Side-chain changes in a minibinder against a sunflower protein

The target is a putative mitochondrial transcription termination factor from Helianthus annuus.

Target sequence: MRFLQDVGFSVVESRRVCGRFPAIFGYGIENNLRPKYFYLVRDMKRDGREEVNKFPQYFGFSLEKRIKVRHLHLKMRNVDREVPLNRMLLWSDQRFYKKWK

Starting minibinder: MKVVDLFRRIADAYRNGEISEMIAYQLVSTLLQVYLGVSAYEAAEKGAKFVAAAFGDKAFAEFAEKFEDYEVSDEVLEDLDDFAEYLKKQEQ

Structure prediction before any mutation:
Amino acid sequence: MRFLQDVGFSVVESRRVCGRFPAIFGYGIENNLRPKYFYLVRDMKRDGREEVNKFPQYFGFSLEKRIKVRHLHLKMRNVDREVPLNRMLLWSDQRFYKKWK
Amino acid sequence: MKVVDLFRRIADAYRNGEISEMIAYQLVSTLLQVYLGVSAYEAAEKGAKFVAAAFGDKAFAEFAEKFEDYEVSDEVLEDLDDFAEYLKKQEQ
Repeated sequence: MRFLQDVGFSVVESRRVCGRFPAIFGYGIENNLRPKYFYLVRDMKRDGREEVNKFPQYFGFSLEKRIKVRHLHLKMRNVDREVPLNRMLLWSDQRFYKKWK
Repeated sequence: MKVVDLFRRIADAYRNGEISEMIAYQLVSTLLQVYLGVSAYEAAEKGAKFVAAAFGDKAFAEFAEKFEDYEVSDEVLEDLDDFAEYLKKQEQ
């Protein structure tokens, strides 16, 4: 919540994200949300505010076990920028690795 | 497929204890926002109302009726099933 405002989300946008994912307050915000947001912007090179507003569920995925693993897999295939986050992260391993062998 | 059929599937899973209240909320709010274009705020509100209505036959029918004419791709069921499985693992 305060973290989101620190990186440029409005109060309204922050409430929108928090309302969609109440469990966010049950995680260590500094240790859980900040690394995920910076990976999205700095490593995945996405518009962080736009992507999080479209898909706040992003914060519900493990950074090491899901986000990084799948991002790097798509990056090796040069499609990481084209795949919507919901397909990248929501799909089972079977569907994901079958689609992007 | 009809959105009301997705609501029934999610409600059945919740009523049977297959998914938690939090997972039911997340699945419904995701369906509304990501696949139906409902605002994030409204999707959260309706997700909470879904959970509150899930065990009442009349309340659930009234909730679902508002979406009677809505359809989504059949792929959405698979997406939501996949998300539910991920969320269950996170709760363990």

All structures and binding effects described here are computed predictions, not laboratory measurements.

The first round, D82S, is expected to enhance affinity. In binder helix 5, Asp82 lies against target Trp91 and Ser92 and forms a salt bridge with Arg95. Serine instead hydrogen-bonds to target Arg66, and the binder shifts: its Met22 meets target Ala23, and its Thr30 and Val34 meet target Leu90. This new packing may outweigh the polar contacts lost in the move. The variant becomes the reference, the design on which further changes are made and judged.

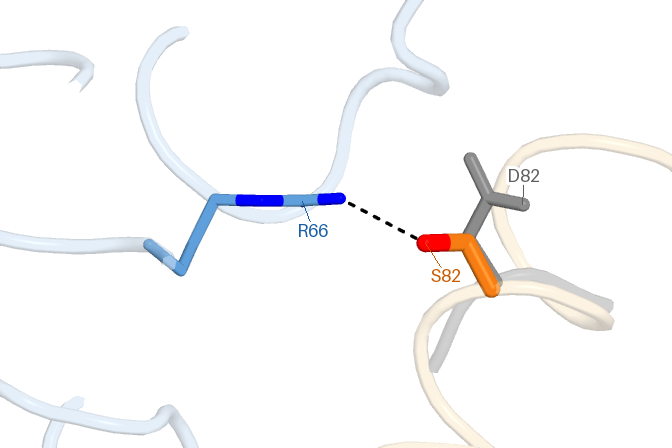
D82S near target Arg66, with the old binder laid onto the new pose, the old side chain gray, the new one orange and the target blue. Here and below, any dashes link polar atoms that lie close in one sampled model; the text follows the consensus of the predictions, so the two can differ.

With Q90N, predicted binding is essentially unchanged, so the reference stays. Binder Gln90 hydrogen-bonds to target Asn32, Lys36 and the backbone of Phe59 and Gly60. The shorter asparagine keeps only the Gly60 bond and a contact with target Tyr27, which apparently suffice.

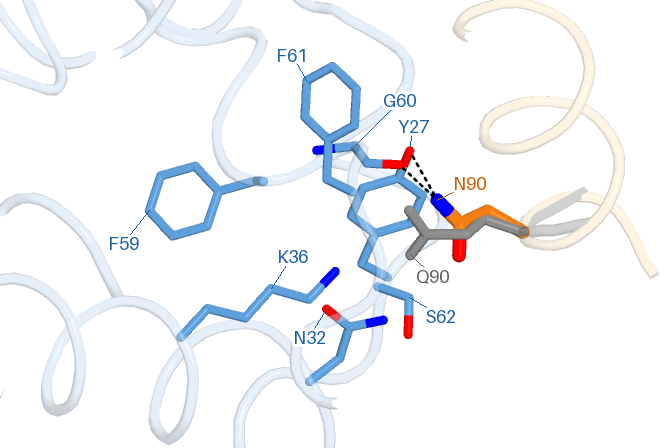
Q90N among target Tyr27, Asn32, Lys36, Phe59 and Gly60.

Q33T ranks worse and is dropped. Gln33, in binder helix 2, hydrogen-bonds to the backbone of target Lys54, whereas threonine only grazes target Gln57. Binder Ser82 also loses its bond to target Arg66, and new packing elsewhere does not seem to compensate.

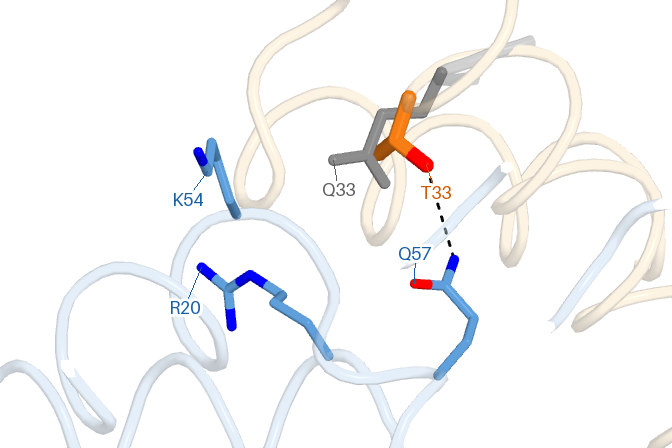
Q33T with target Arg20, Lys54 and Gln57.

Y25F is strongly disfavored by the calculation. Either ring rests on target Pro22, but phenylalanine lacks the hydroxyl with which binder Tyr25 can bond to the backbone of target Gly19. That bond may help position the whole binder, since its Tyr86 and Gln90 lose hydrogen bonds too.

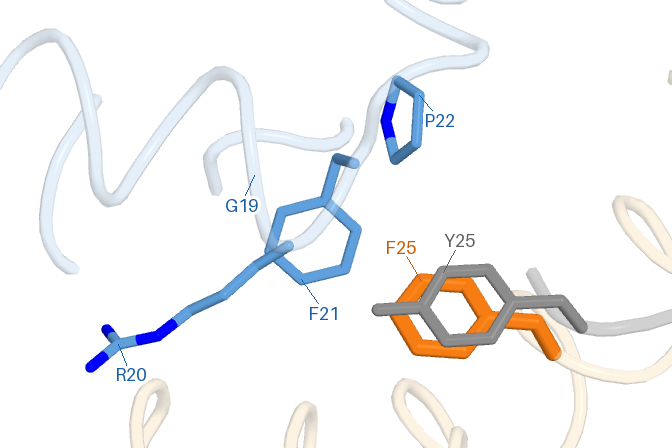
Y25F beside target Gly19, Arg20, Phe21 and Pro22.

Q26R is expected to reduce affinity sharply. Binder Gln26 hydrogen-bonds to the backbone of target Arg20 and leans on Phe21. With arginine, the binder cannot be placed reliably on the target. A longer, positive side chain plausibly fits poorly so near target Arg20.

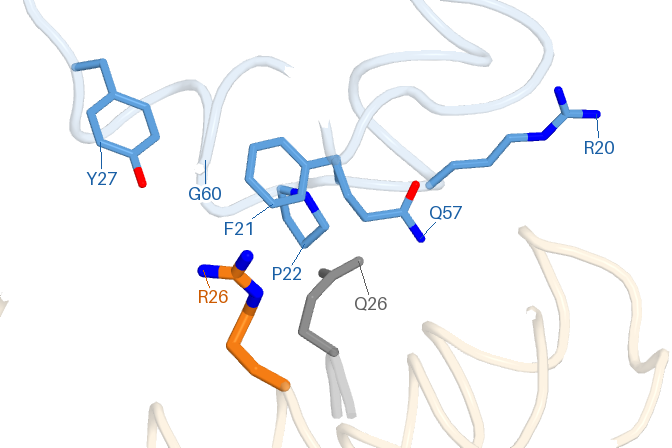
Q26R with target Arg20, Phe21 and their neighbors.

E45Y ranks better and is carried into the reference. Neither glutamate nor tyrosine at this position in binder helix 3 touches the target consistently, and binder Gln90 loses its bond to the backbone of target Gly60. The contacts do not explain the gain.

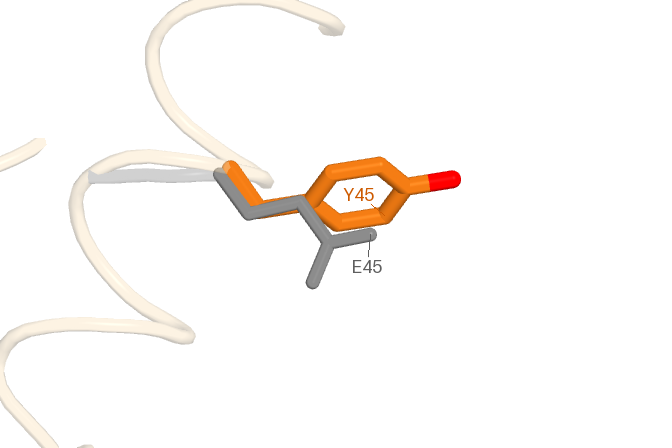
E45Y, with no target residue close enough to be drawn.

Y41L is disfavored by the calculation, so the binder keeps Tyr41. Neither residue makes a lasting contact with the target. The only difference at the interface, a new hydrogen bond from binder Glu78 to target Ser92, does not account for the decline.

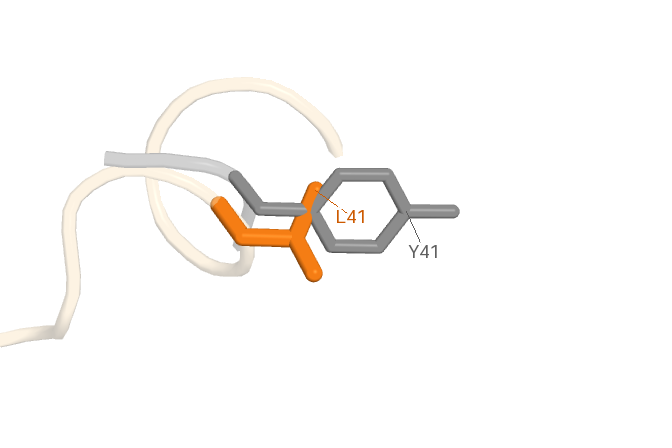
Y41L, with no target residue near enough to show.

With Q90R, predicted binding is greatly reduced. In the current reference, binder Gln90 sits against target Tyr27 and hydrogen-bonds to Asn32. Arginine trades both for a bond to the backbone of target Gly26, suggesting that it is too long for the site the amide occupies.

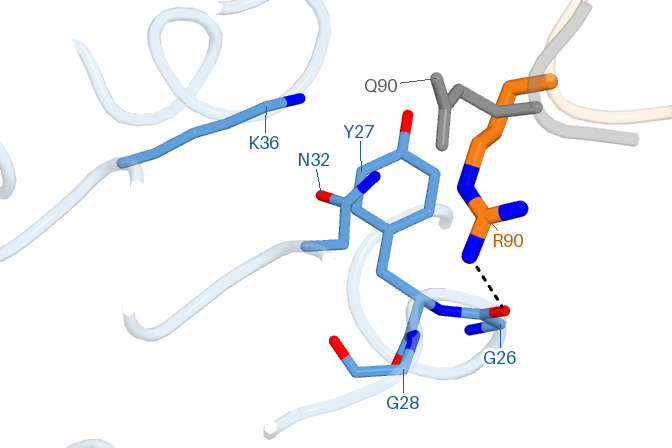
Q90R among target Gly26, Tyr27, Asn32 and Lys36.

F83Y ranks far worse. Binder Phe83 nestles among target Gln57, Phe61 and Leu90, and tyrosine keeps these partners. However, binder Tyr86 loses contact with target Ser62, and binder Gln90 loses its bond to target Asn32. The added hydroxyl gains no hydrogen bond to the target and is probably costly in this largely nonpolar spot.

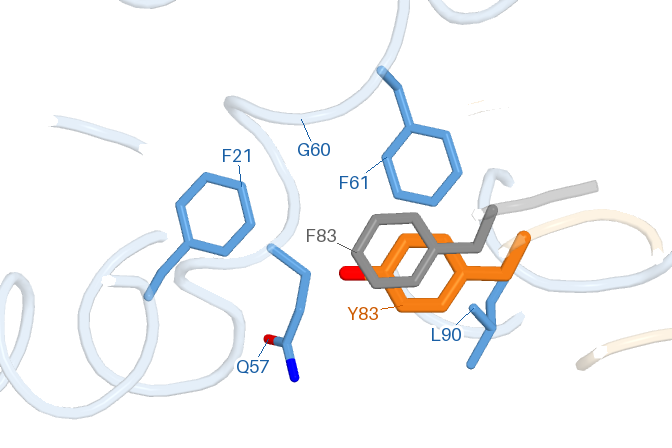
F83Y with target Phe21, Gln57, Phe61 and Leu90.

The calculation strongly disfavors Q33M. Binder Gln33 only brushes target Arg20, Lys54 and Gln57 in this reference, and methionine is similarly loose, so the contacts say little. Together with Q33T, the result hints that the position needs both length and a polar tip.

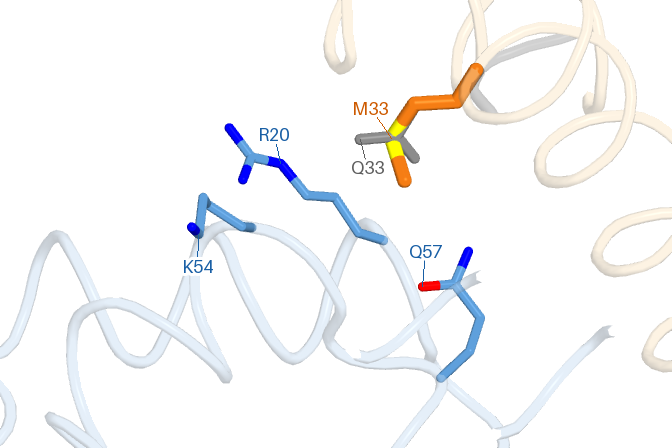
Q33M near target Arg20, Lys54 and Gln57.

L87Y is expected to reduce affinity substantially. Binder Leu87 makes a hydrophobic contact with target Phe21, while the tyrosine variant yields no dependable model of the complex. A bulkier, rigid ring with a polar end may not fit where leucine does.

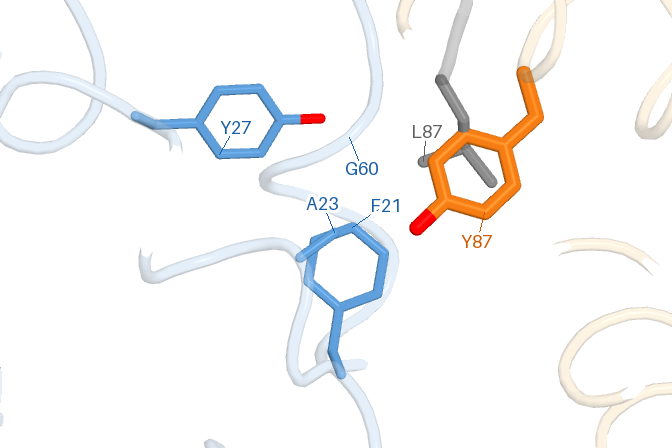
L87Y with target Phe21, Ala23, Tyr27 and Gly60.

In the next round, D79Q ranks much worse. Binder Asp79 touches target Leu90 and Trp91, hydrogen-bonds to the Ser92 backbone and forms a salt bridge with Arg95. Glutamine leaves the binder's placement uncertain. Being neutral and longer, it cannot supply the charge pairing and probably disturbs the backbone bond as well.

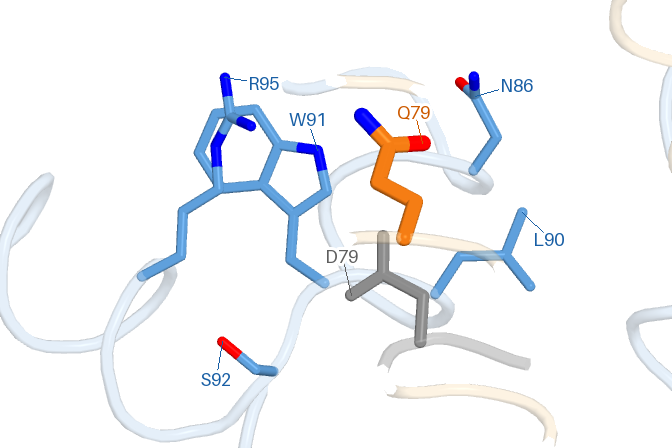
D79Q beside target Leu90, Trp91, Ser92 and Arg95.

Q90F greatly reduces predicted binding. Phenylalanine still contacts target Tyr27 but cannot replace the hydrogen bond from binder Gln90 to target Asn32. With asparagine tolerated and arginine disfavored, the site appears to prefer a modestly sized, neutral, polar side chain.

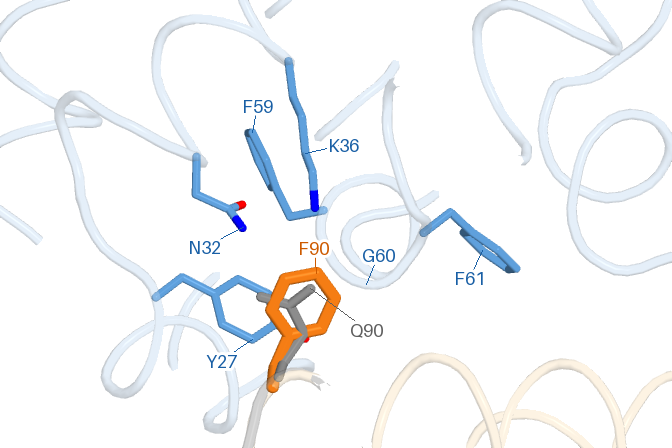
Q90F among target Tyr27, Asn32, Lys36 and nearby residues.

M22H is heavily disfavored by the calculation. Binder Met22 lies across target Pro22 and Ala23, whereas histidine makes no persistent contact. A flexible, nonpolar chain likely follows this small hydrophobic patch better than a polar ring can.

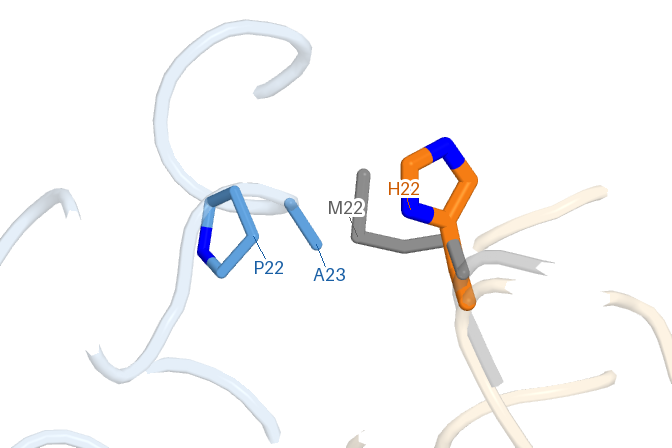
M22H next to target Pro22 and Ala23.

Y86R ranks far below the reference. The ring of binder Tyr86 fits against target Phe61, Ser62 and Arg66. Arginine retains only the Arg66 contact and brings two positive charges together. Lost packing and repulsion probably both contribute.

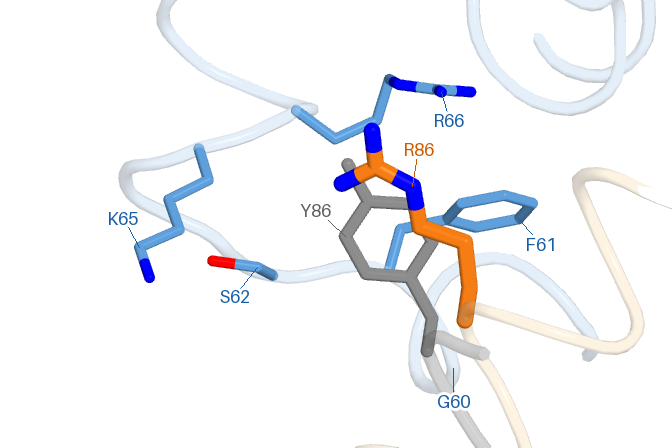
Y86R with target Phe61, Ser62, Lys65 and Arg66.

Y35R is expected to reduce affinity markedly. Binder Tyr35 merely skims target Leu90 and Arg95, yet the arginine variant has no trustworthy bound arrangement. Repulsion from target Arg95 is possible, though such light contacts cannot establish the cause.

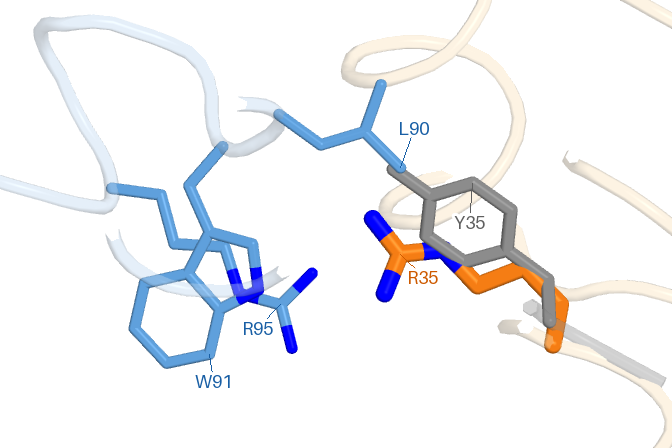
Y35R near target Leu90, Trp91 and Arg95.

A48Y improves predicted binding. Ala48, in binder helix 3, has no regular target partner, but tyrosine reaches the backbone of target Gly19 and hydrogen-bonds to it. Binder Tyr25 also gains packing and a backbone hydrogen bond with target Arg20, so the two tyrosines may secure this stretch together. The change joins D82S and E45Y in the reference.

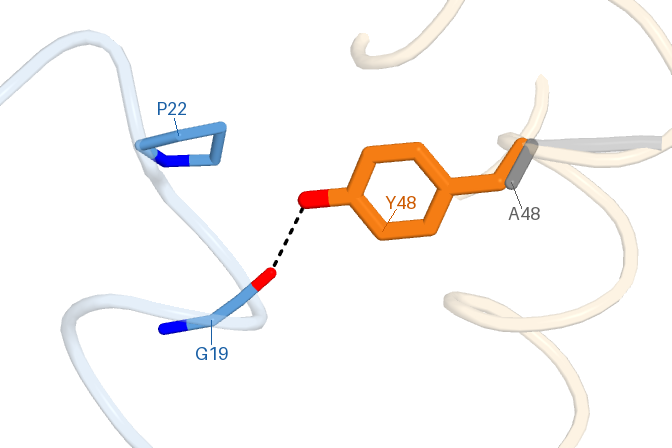
A48Y with target Gly19 and Pro22.

S82D, which restores the starting residue, ranks far worse. Aspartate gives up the bond to target Arg66 and returns to Trp91, Ser92 and Arg95. The binder shifts again: its Met22 leaves target Pro22 and Ala23, and its Tyr25 loses the bond to the target's Arg20 backbone. A locally attractive salt bridge can evidently come at the expense of distant contacts. Binder Ser82 stays.

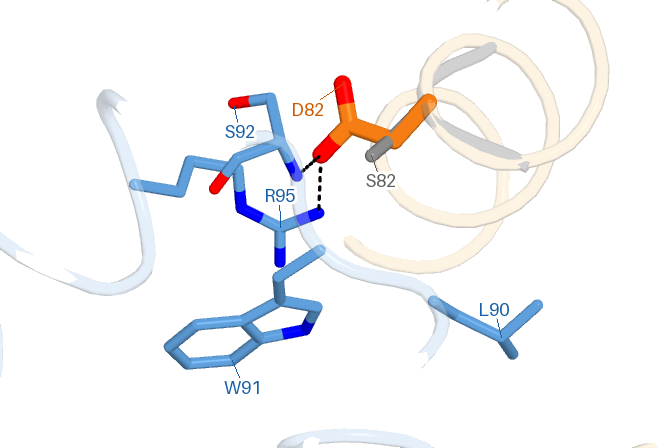
S82D near target Leu90, Trp91, Ser92 and Arg95, with the old binder laid onto the new pose.

A40G is favored by the calculation and is kept. Binder Ala40 presses against target Arg20, which glycine hardly reaches. Binder Ala44 now meets that arginine, and binder Gln33 hydrogen-bonds to target Gln57 and the Lys54 backbone. Glycine usually costs helix stability, but removing the methyl group here may let nearby residues settle closer to the target.

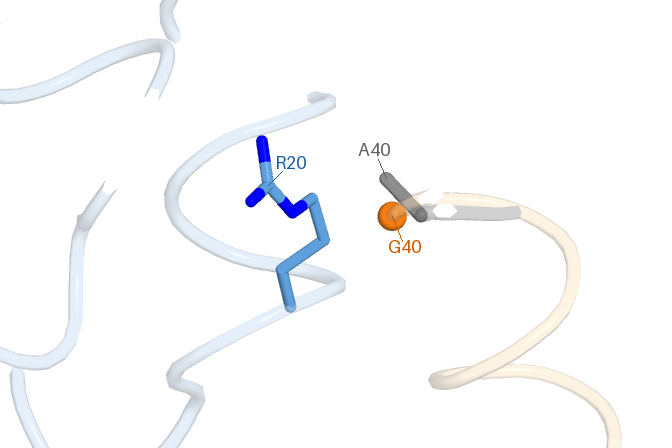
A40G beside target Arg20.

The best design overall combines A40G, E45Y, A48Y and D82S. It ranks far better than the start, and its interface is predicted with confidence.

Final minibinder: MKVVDLFRRIADAYRNGEISEMIAYQLVSTLLQVYLGVSGYEAAYKGYKFVAAAFGDKAFAEFAEKFEDYEVSDEVLEDLDSFAEYLKKQEQ

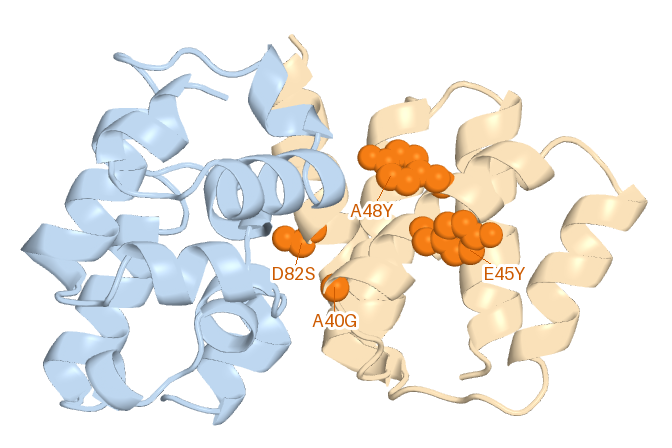
The final complex, with the target pale blue, the binder pale orange and side chains that differ from the start as orange spheres.

The predictions favor an interface carried by binder helices 2 and 5, with help from helix 3. Along target Gly19 to Ala23, they favor the binder's nonpolar Met22 and Leu87, together with side chains that hydrogen-bond to the target backbone: Tyr25, Gln26 and Tyr48. Glutamine is preferred at binder position 33 and glycine at 40. Tyrosines at 41 and 45 are also favored, for reasons the contacts do not reveal.

In helix 5, the preferred binder residues are an acidic Asp79 facing target Arg95, a small Ser82 bonding to target Arg66, aromatic Phe83 and Tyr86 against target Phe61, and a neutral amide at position 90 beside target Tyr27. The predictions argue against arginine at binder positions 26, 35, 86 and 90, aspartate at 82, and rings in place of Met22, Leu87 or Gln90. They also distinguish closely related aromatics: a hydroxyl is favored at binder position 25, where it has a bonding partner on the target, and disfavored at 83, where it has none.